The target is a bacterial Ig domain-containing protein from the Parcubacteria group.

Target sequence: MPFFRAALIALLTLAGSYTLFETHAVLVGPELVIDSPQNGTTTADGFVAVTGHVARVVAFSIDGKTILPDKNGSFSETLVLPRGGSILTLRAADRFGHTVTKSRTIFAR

Starting nanobody, numbered sequentially along the chain: QVQLQESGGGLVQPGGSLRLSCTASESILGNVIFGWYRQISGKERELVARISGSSGSTDYSDSVKGRFTITRDNTKNTVYLQMNSLKRGDTAVYYCNAWIFTRDDIKLIWGQGTQVTVSS

A model of the two together, with the target as the first chain:
């Protein structure tokens, strides 16, 4: 009797944990973190390094250019910007089709 | 609506080669990631190879590195998977997909799949 109840509790706990894990992934969505540049950054030579990381992302673009992040989800891209103000838009999608968009305003002298 | 059609699958002996093709129904310029995936019977669909439509950068699963090559021909709206040194463990349905970044949306499109069987 005790072994049967313990086995049942363990099975239900594993099933419940799996369900909560999958539901969490759907609810949290993709993660996109931009380490550089910061909003309002000025670049002297028109070059800007766009760095950061993603999590739970299967599709990713920087300023319209499609990017394959490394195995740890890290990205590092150098862009050449025209003189004046630019808005860089980063977009990512997770395996469920959820998306995240972040922008950075950059000024090139 | 963009559609993807795979072709080139078939029966091949171990050590042989096949070239899979994935043709898009209309031109997809610049803002796409193409991928090849496979589903081995009884398993989940797994990544084989990806290519950025912007830079041409590629990514491969460890199980196919050095044997498979993904390439793109923009003039024919076609992505290829060259499979060399095929093994029995490569037997699967191979699927092409595309992540398309439009102005307002990010879309995922799958092909119907093509069977590759490696058997003597």
């Amino acid at each position: 009797m005790p072994f049967f109840r313990a086995a049942l509790i363990a099975l239900l706990t594993l099933a419940g944990s799996y369900t909560l894990f999958e539901t969490h992934a759907v609810l949290v969505g993709p993660e996109l973190v931009i380490d550089s540049p910061q909003n309002g950054t000025t670049t002297a030579d028109g070059f800007v390094a766009v760095t950061g990381h993603v999590a739970r992302v299967v599709a990713f673009s920087i300023d319209g250019k499609t990017i394959l992040p490394d195995k740890n989800g890290s990205f590092s891209e150098t862009l050449v910007l025209p003189r004046g103000g630019s808005i860089l838009t980063l977009r990512a999608a997770d395996r469920f089709g959820h998306t995240v968009t972040k922008s950075r305003t950059i000024f090139a002298r | 609506q963009v559609q993807l059609q795979e072709s080139g699958g078939g029966l091949v002996q171990p050590g042989g080669s096949l070239r899979l093709s994935c043709t898009a129904s209309e031109s997809i310029l610049g803002n796409v990631i193409f991928g090849w995936y496979r589903q081995i019977s009884g398993k989940e669909r797994e990544l084989v190879a990806r290519i950025s439509g912007s830079s041409g950068s590629t990514d491969y699963s460890d199980s196919v590195k050095g044997r498979f090559t993904i390439t793109r021909d923009n003039t024919k709206n076609t992505v290829y998977l060259q499979m060399n040194s095929l093994k029995r463990g490569d037997t699967a349905v191979y699927y092409c997909n595309a992540w398309i970044f439009t102005r307002d949306d990010i879309k995922l499109i799958w092909g119907q799949g093509t069977q590759v069987t490696v058997s003597s």

All structures here, and all verdicts on whether a change strengthens, weakens or preserves binding, are computed rather than measured.

What happens when the nanobody takes the substitution I33->T in CDR1? Predicted binding is weaker. In the starting design, I33 rests against the target's T66 and L68. Threonine is smaller and more polar, so it may suit that patch less well, but this design yields no reliable bound structure in which to check. The starting design remains the parent, the best so far and the one to which new substitutions are applied.

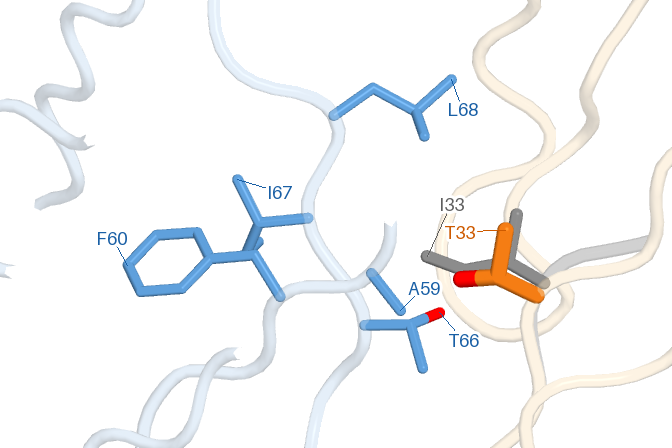
The binder's I33->T, with the old side chain in gray, the new one in orange, and target residues including T66 and L68 in blue. The close-ups each come from a single predicted structure, whose polar contacts are dashed; the text follows the consensus of the predictions, so the two can differ.

How does I33->V fare at the same position? It too is predicted to be deleterious. Valine keeps the branched, nonpolar character of the isoleucine that meets the target's T66 and L68, but is one carbon smaller. Again the binder cannot be placed with confidence, so the contacts offer no explanation, and I33 stays.

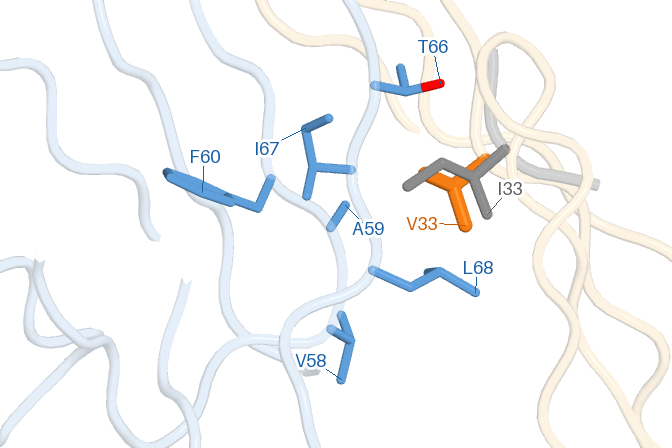
The binder's I33->V, shown with target residues including A59, T66 and L68.

What do W99->F and L108->M do together in CDR3? Predicted affinity increases. F99 lies against the target's V58, A59 and A93 just as the tryptophan did, so the smaller ring appears sufficient for this nonpolar patch. L108 had no lasting contact, whereas the longer, flexible M108 reaches the target's F96 and G97.

Elsewhere, the binder's S52 and S54 settle against the target's T66, and its D105 gains a backbone hydrogen bond to the target's R91. Neither substitution is tested alone, so the credit belongs to the pair, and both pass into the new parent.

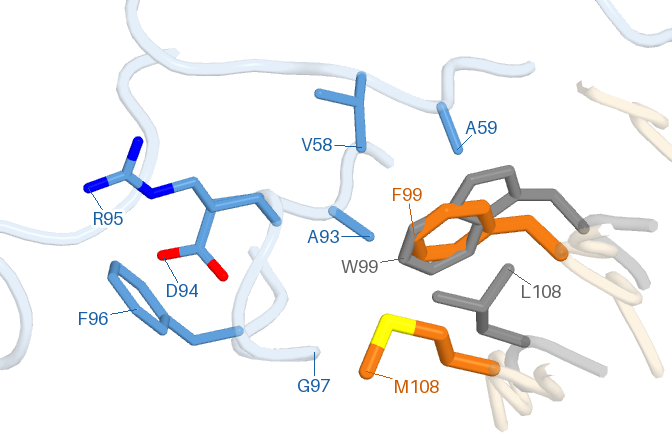
The binder's W99->F and L108->M, with target residues including V58, A59, A93, F96 and G97.

What is the effect of G53->K in CDR2? This design is predicted to bind much more weakly and is dropped. G53 makes a backbone hydrogen bond to the target's T66, while K53 only grazes that residue. The binder's S54 also stops packing against T66, although its N31 gains a contact there. Glycine permits backbone shapes that other residues resist, so a side chain here may distort the loop.

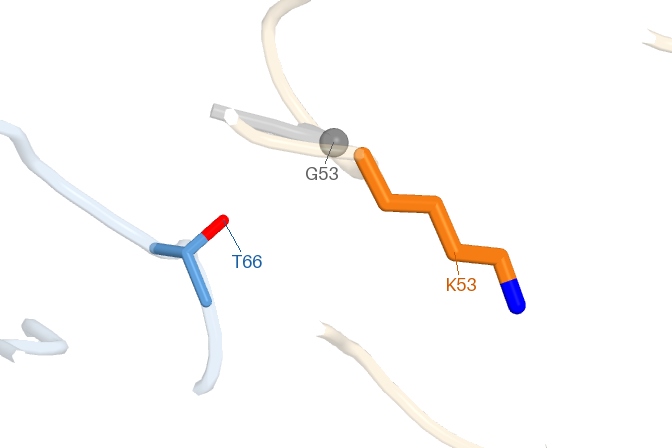
The binder's G53->K beside the target's T66.

Two positions along, what comes of S55->T? It is predicted to be beneficial. The serine had no consistent contact with the target, but the threonine leans on the target's K65. Its extra methyl group plausibly meets the hydrocarbon part of the lysine while the hydroxyl is retained. T55 joins F99 and M108 in the parent.

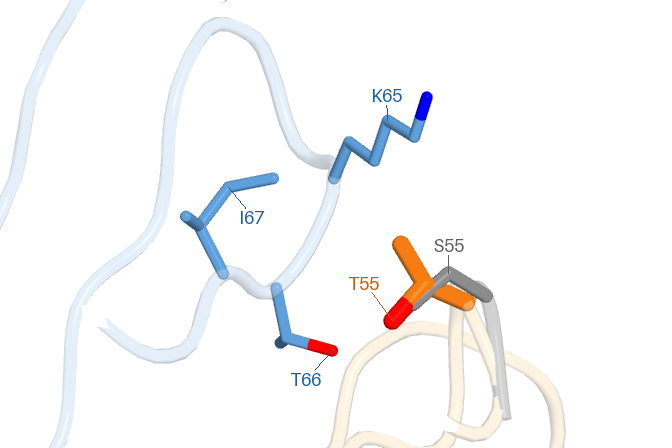
The binder's S55->T with the target's K65, T66 and I67.

How does this parent respond to I33->T combined with G53->Y? Predicted affinity decreases sharply, and neither is kept. I33 now sits against the target's A59, T66 and L68, whereas T33 merely brushes T66 and L68. Y53, for all its bulk, touches the target's T66 as faintly as the glycine does in this parent. The binder's S57 gains a contact with the target's L68, but lost packing at 33, strain at 53 or both may outweigh it.

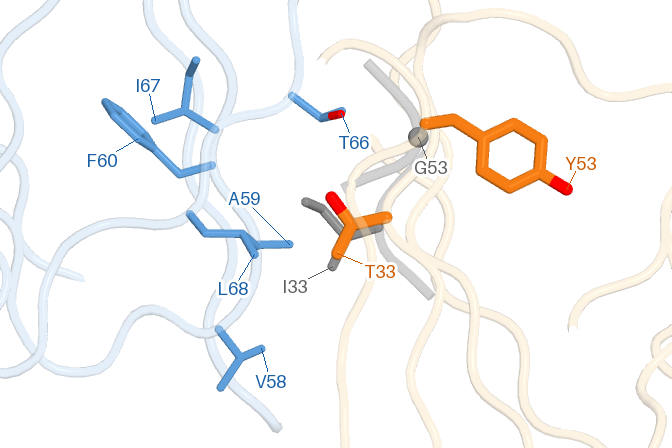
The binder's I33->T and G53->Y, with target residues including A59, T66 and L68.

What about D104->E in CDR3? The substitution is predicted to be neutral. Aspartate and glutamate both make only glancing contact with the target's R91. Opposite charges can form a salt bridge, but lengthening the acid creates none in the model, and the parent keeps D104.

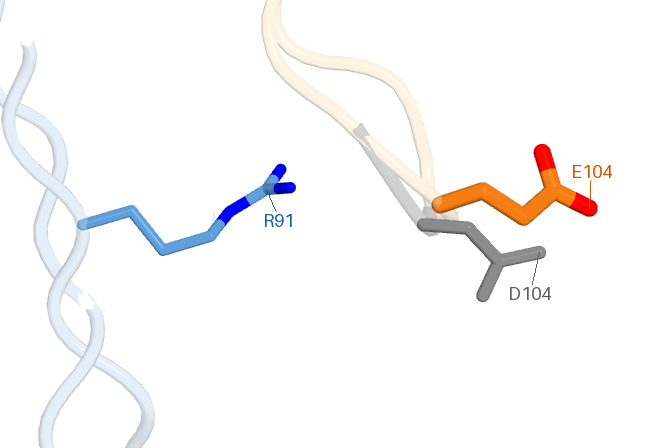
The binder's D104->E beside the target's R91.

What follows from S52->A in CDR2? The design is predicted to bind more weakly. S52 packs against the target's T66 and hydrogen-bonds to both its backbone and its side chain. Alanine touches the target's T66 and L68 but has no hydroxyl for those bonds, and the backbone hydrogen bond from the binder's V32 to T66 also disappears. New packing by the binder's N31 and S57 apparently does not compensate, so S52 stays.

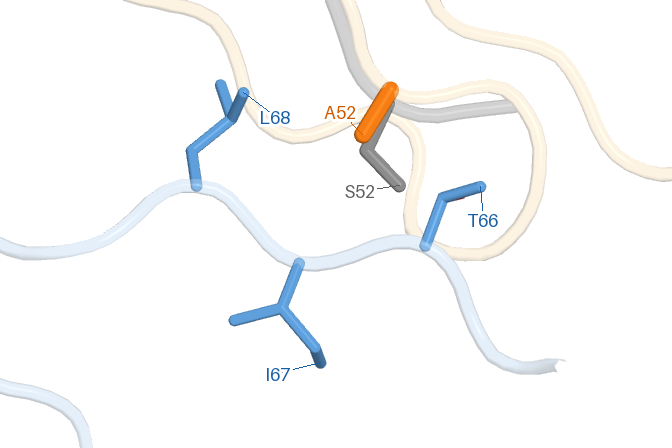
The binder's S52->A with the target's T66, I67 and L68.

What if G53->Y in CDR2 is paired with T102->Q in CDR3? Predicted binding is far weaker, and the parent is unchanged. Q102 preserves the backbone hydrogen bond that T102 makes to the target's R91. Y53 again hardly meets the target's T66, and the binder's V32 loses its backbone bond to that residue. Every design that replaces G53 does badly, which casts suspicion on the tyrosine, though a cost from Q102 cannot be excluded.

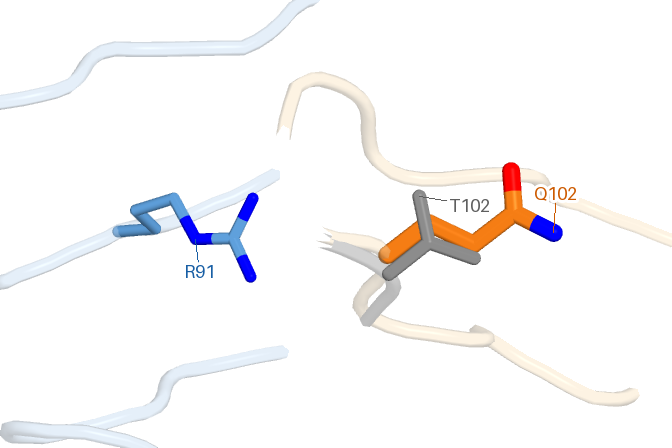
The binder's T102->Q beside the target's R91.

How does S52->L compare with the parent? It is predicted to be strongly deleterious and is discarded. Leucine spreads over the target's T66, I67 and L68 but gives up the serine's hydrogen bonds. Although the binder's N31 gains a contact, its V32 loses the backbone bond to T66, its I33 leaves L68, and its S54 leaves the target's K65. The larger side chain seems to push its neighbors out of place.

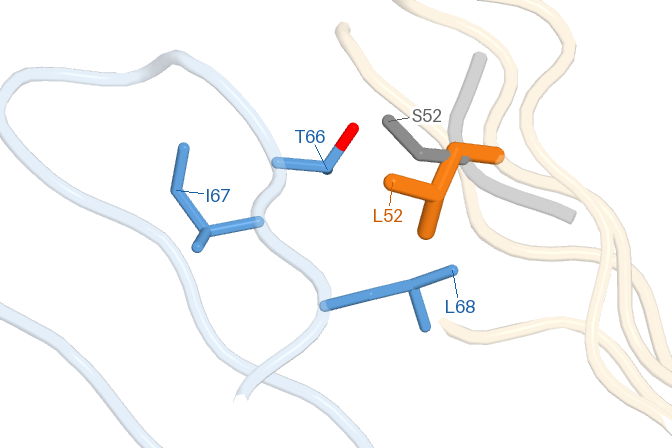
The binder's S52->L with the target's T66, I67 and L68.

Back in CDR1, what does I33->Y do? Predicted affinity decreases greatly. Tyrosine keeps the isoleucine's contacts with the target's A59, T66 and L68, adds F60, and hydrogen-bonds to the target's backbone at F60, I67 and L68. These contacts do not explain the loss. The ring may be too large for the space, or its hydroxyl costly to bury, and the parent retains I33.

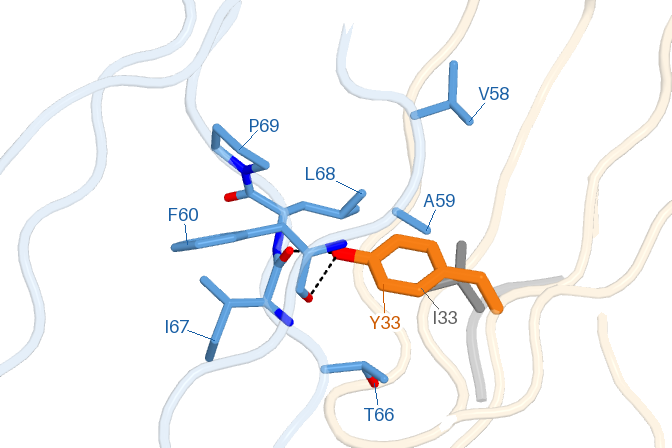
The binder's I33->Y, with target residues including A59, F60, T66, I67 and L68.

What is the result of S52->D? This design is predicted to bind far more weakly, and it gives no trustworthy bound structure. Aspartate can accept hydrogen bonds, but its charged side chain cannot donate one as serine's hydroxyl can. That difference, or the cost of burying a charge against the target's T66, could be responsible. The serine stays.

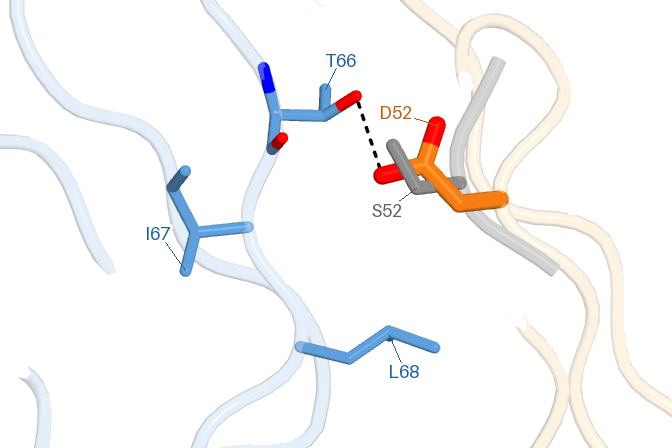
The binder's S52->D with the target's T66, I67 and L68.

How do F99->I and D104->N fare together in CDR3? The pair is predicted to be highly deleterious and is not carried forward. I99 still meets the target's V58 and A59 but no longer A93, while N104, like the aspartate, only skims the target's R91. The binder's D105 loses its backbone bond to R91, its I106 stops packing there, and its M108 leaves the target's F96. An aromatic ring at 99 may support the whole loop, although this design does not separate the two substitutions.

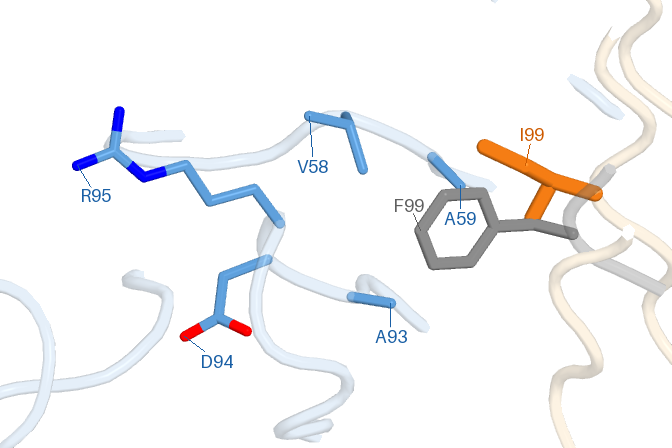
The binder's F99->I, with target residues including V58, A59 and A93.

What happens with T55->D in CDR2 and T102->R in CDR3? Predicted binding is much weaker, so both threonines remain. In the parent, T55 touches the target's K65 and T102 makes a backbone hydrogen bond to the target's R91. D55 might be attracted to the lysine and R102 repelled by the arginine, but the modelled complex is too uncertain to show either effect or to assign blame.

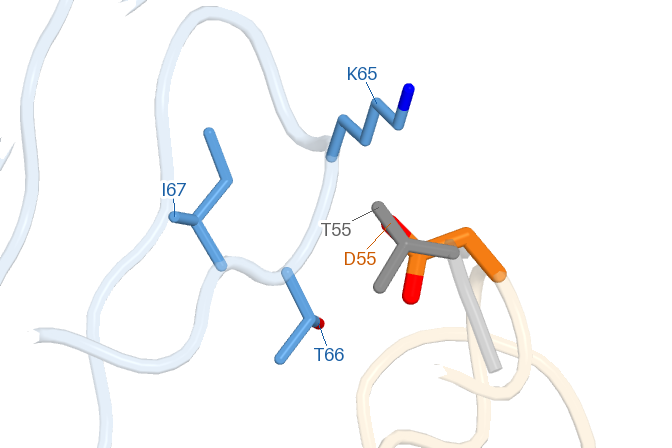
The binder's T55->D with the target's K65, T66 and I67.

What does S57->N do in CDR2? Predicted affinity is essentially unchanged. Both serine and asparagine are small and polar, and both scarcely reach the target's L68, as one might expect at the rim of an interface. The parent keeps S57.

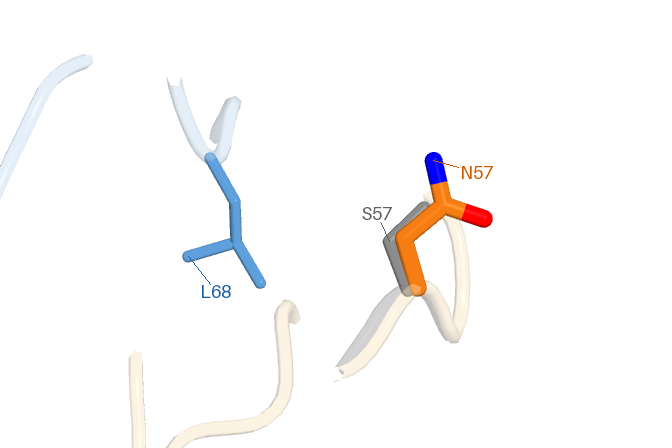
The binder's S57->N beside the target's L68.

How does I33->V fare in the parent carrying T55, F99 and M108? It is predicted to bind more tightly, and the valine is kept. V33 holds on to the target's A59 and T66 but gives up L68, which the binder's S52 now touches. The binder's T55 also loses its contact with the target's K65.

The same substitution is predicted to be deleterious in the starting design, so valine is not simply a better residue here. The smaller side chain may let CDR1 and CDR2 settle differently once the other substitutions are present, though the contacts alone do not account for the reversal.

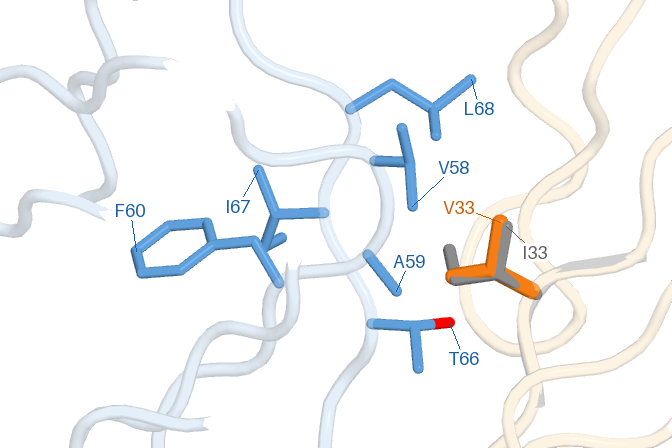
The binder's I33->V, with target residues including A59, T66 and L68.

This design, carrying I33->V, S55->T, W99->F and L108->M, is the best overall. Its predicted binding is far stronger than that of the starting nanobody, and its interface is modelled with confidence.

Final sequence: QVQLQESGGGLVQPGGSLRLSCTASESILGNVVFGWYRQISGKERELVARISGSTGSTDYSDSVKGRFTITRDNTKNTVYLQMNSLKRGDTAVYYCNAFIFTRDDIKMIWGQGTQVTVSS

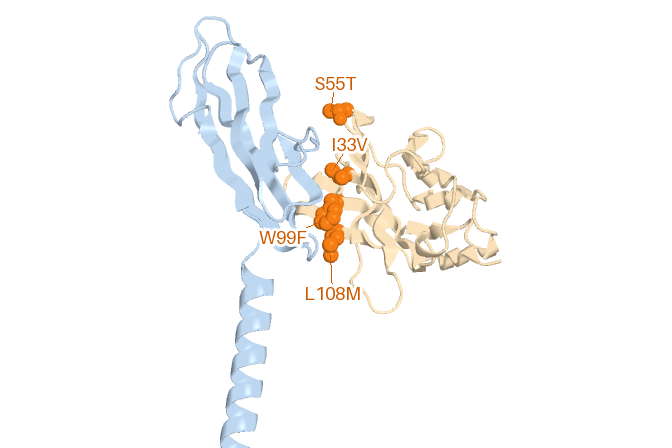
The whole final complex, with the target in pale blue, the binder in pale orange, and the side chains that differ from the start as orange spheres.

The predictions favor a binder that engages two neighboring parts of this target. On the target's loop from K65 to L68, they favor small residues and hydrogen bonds centered on T66, supplied by the binder's S52, S54 and the backbone of V32. Serine is preferred at binder position 52 over alanine, leucine and aspartate, with glycine at 53 and threonine at 55. Position 33 suits a compact nonpolar side chain, valine or isoleucine depending on the rest of the sequence. The binder's R50 adds packing on the target's L68 and a hydrogen bond to the backbone of its V58.

On the target's strands, the predictions favor aromatic and nonpolar side chains from CDR3. The binder's F99 covers the target's V58, A59 and A93, and its F101 spans A59, F60, S61, T66 and R91. Its I106 lies on the target's R91, A93 and T99, and its M108, favored together with F99, reaches F96 and G97. Backbone hydrogen bonds from binder positions 102 and 105 hold the target's R91.

Conservative changes at binder positions 57 and 104 make little predicted difference. The changes to avoid are adding a large side chain at 53, removing the hydroxyl at 52, placing threonine or tyrosine at 33, combining D55 with R102 and, probably, giving up the aromatic ring at 99.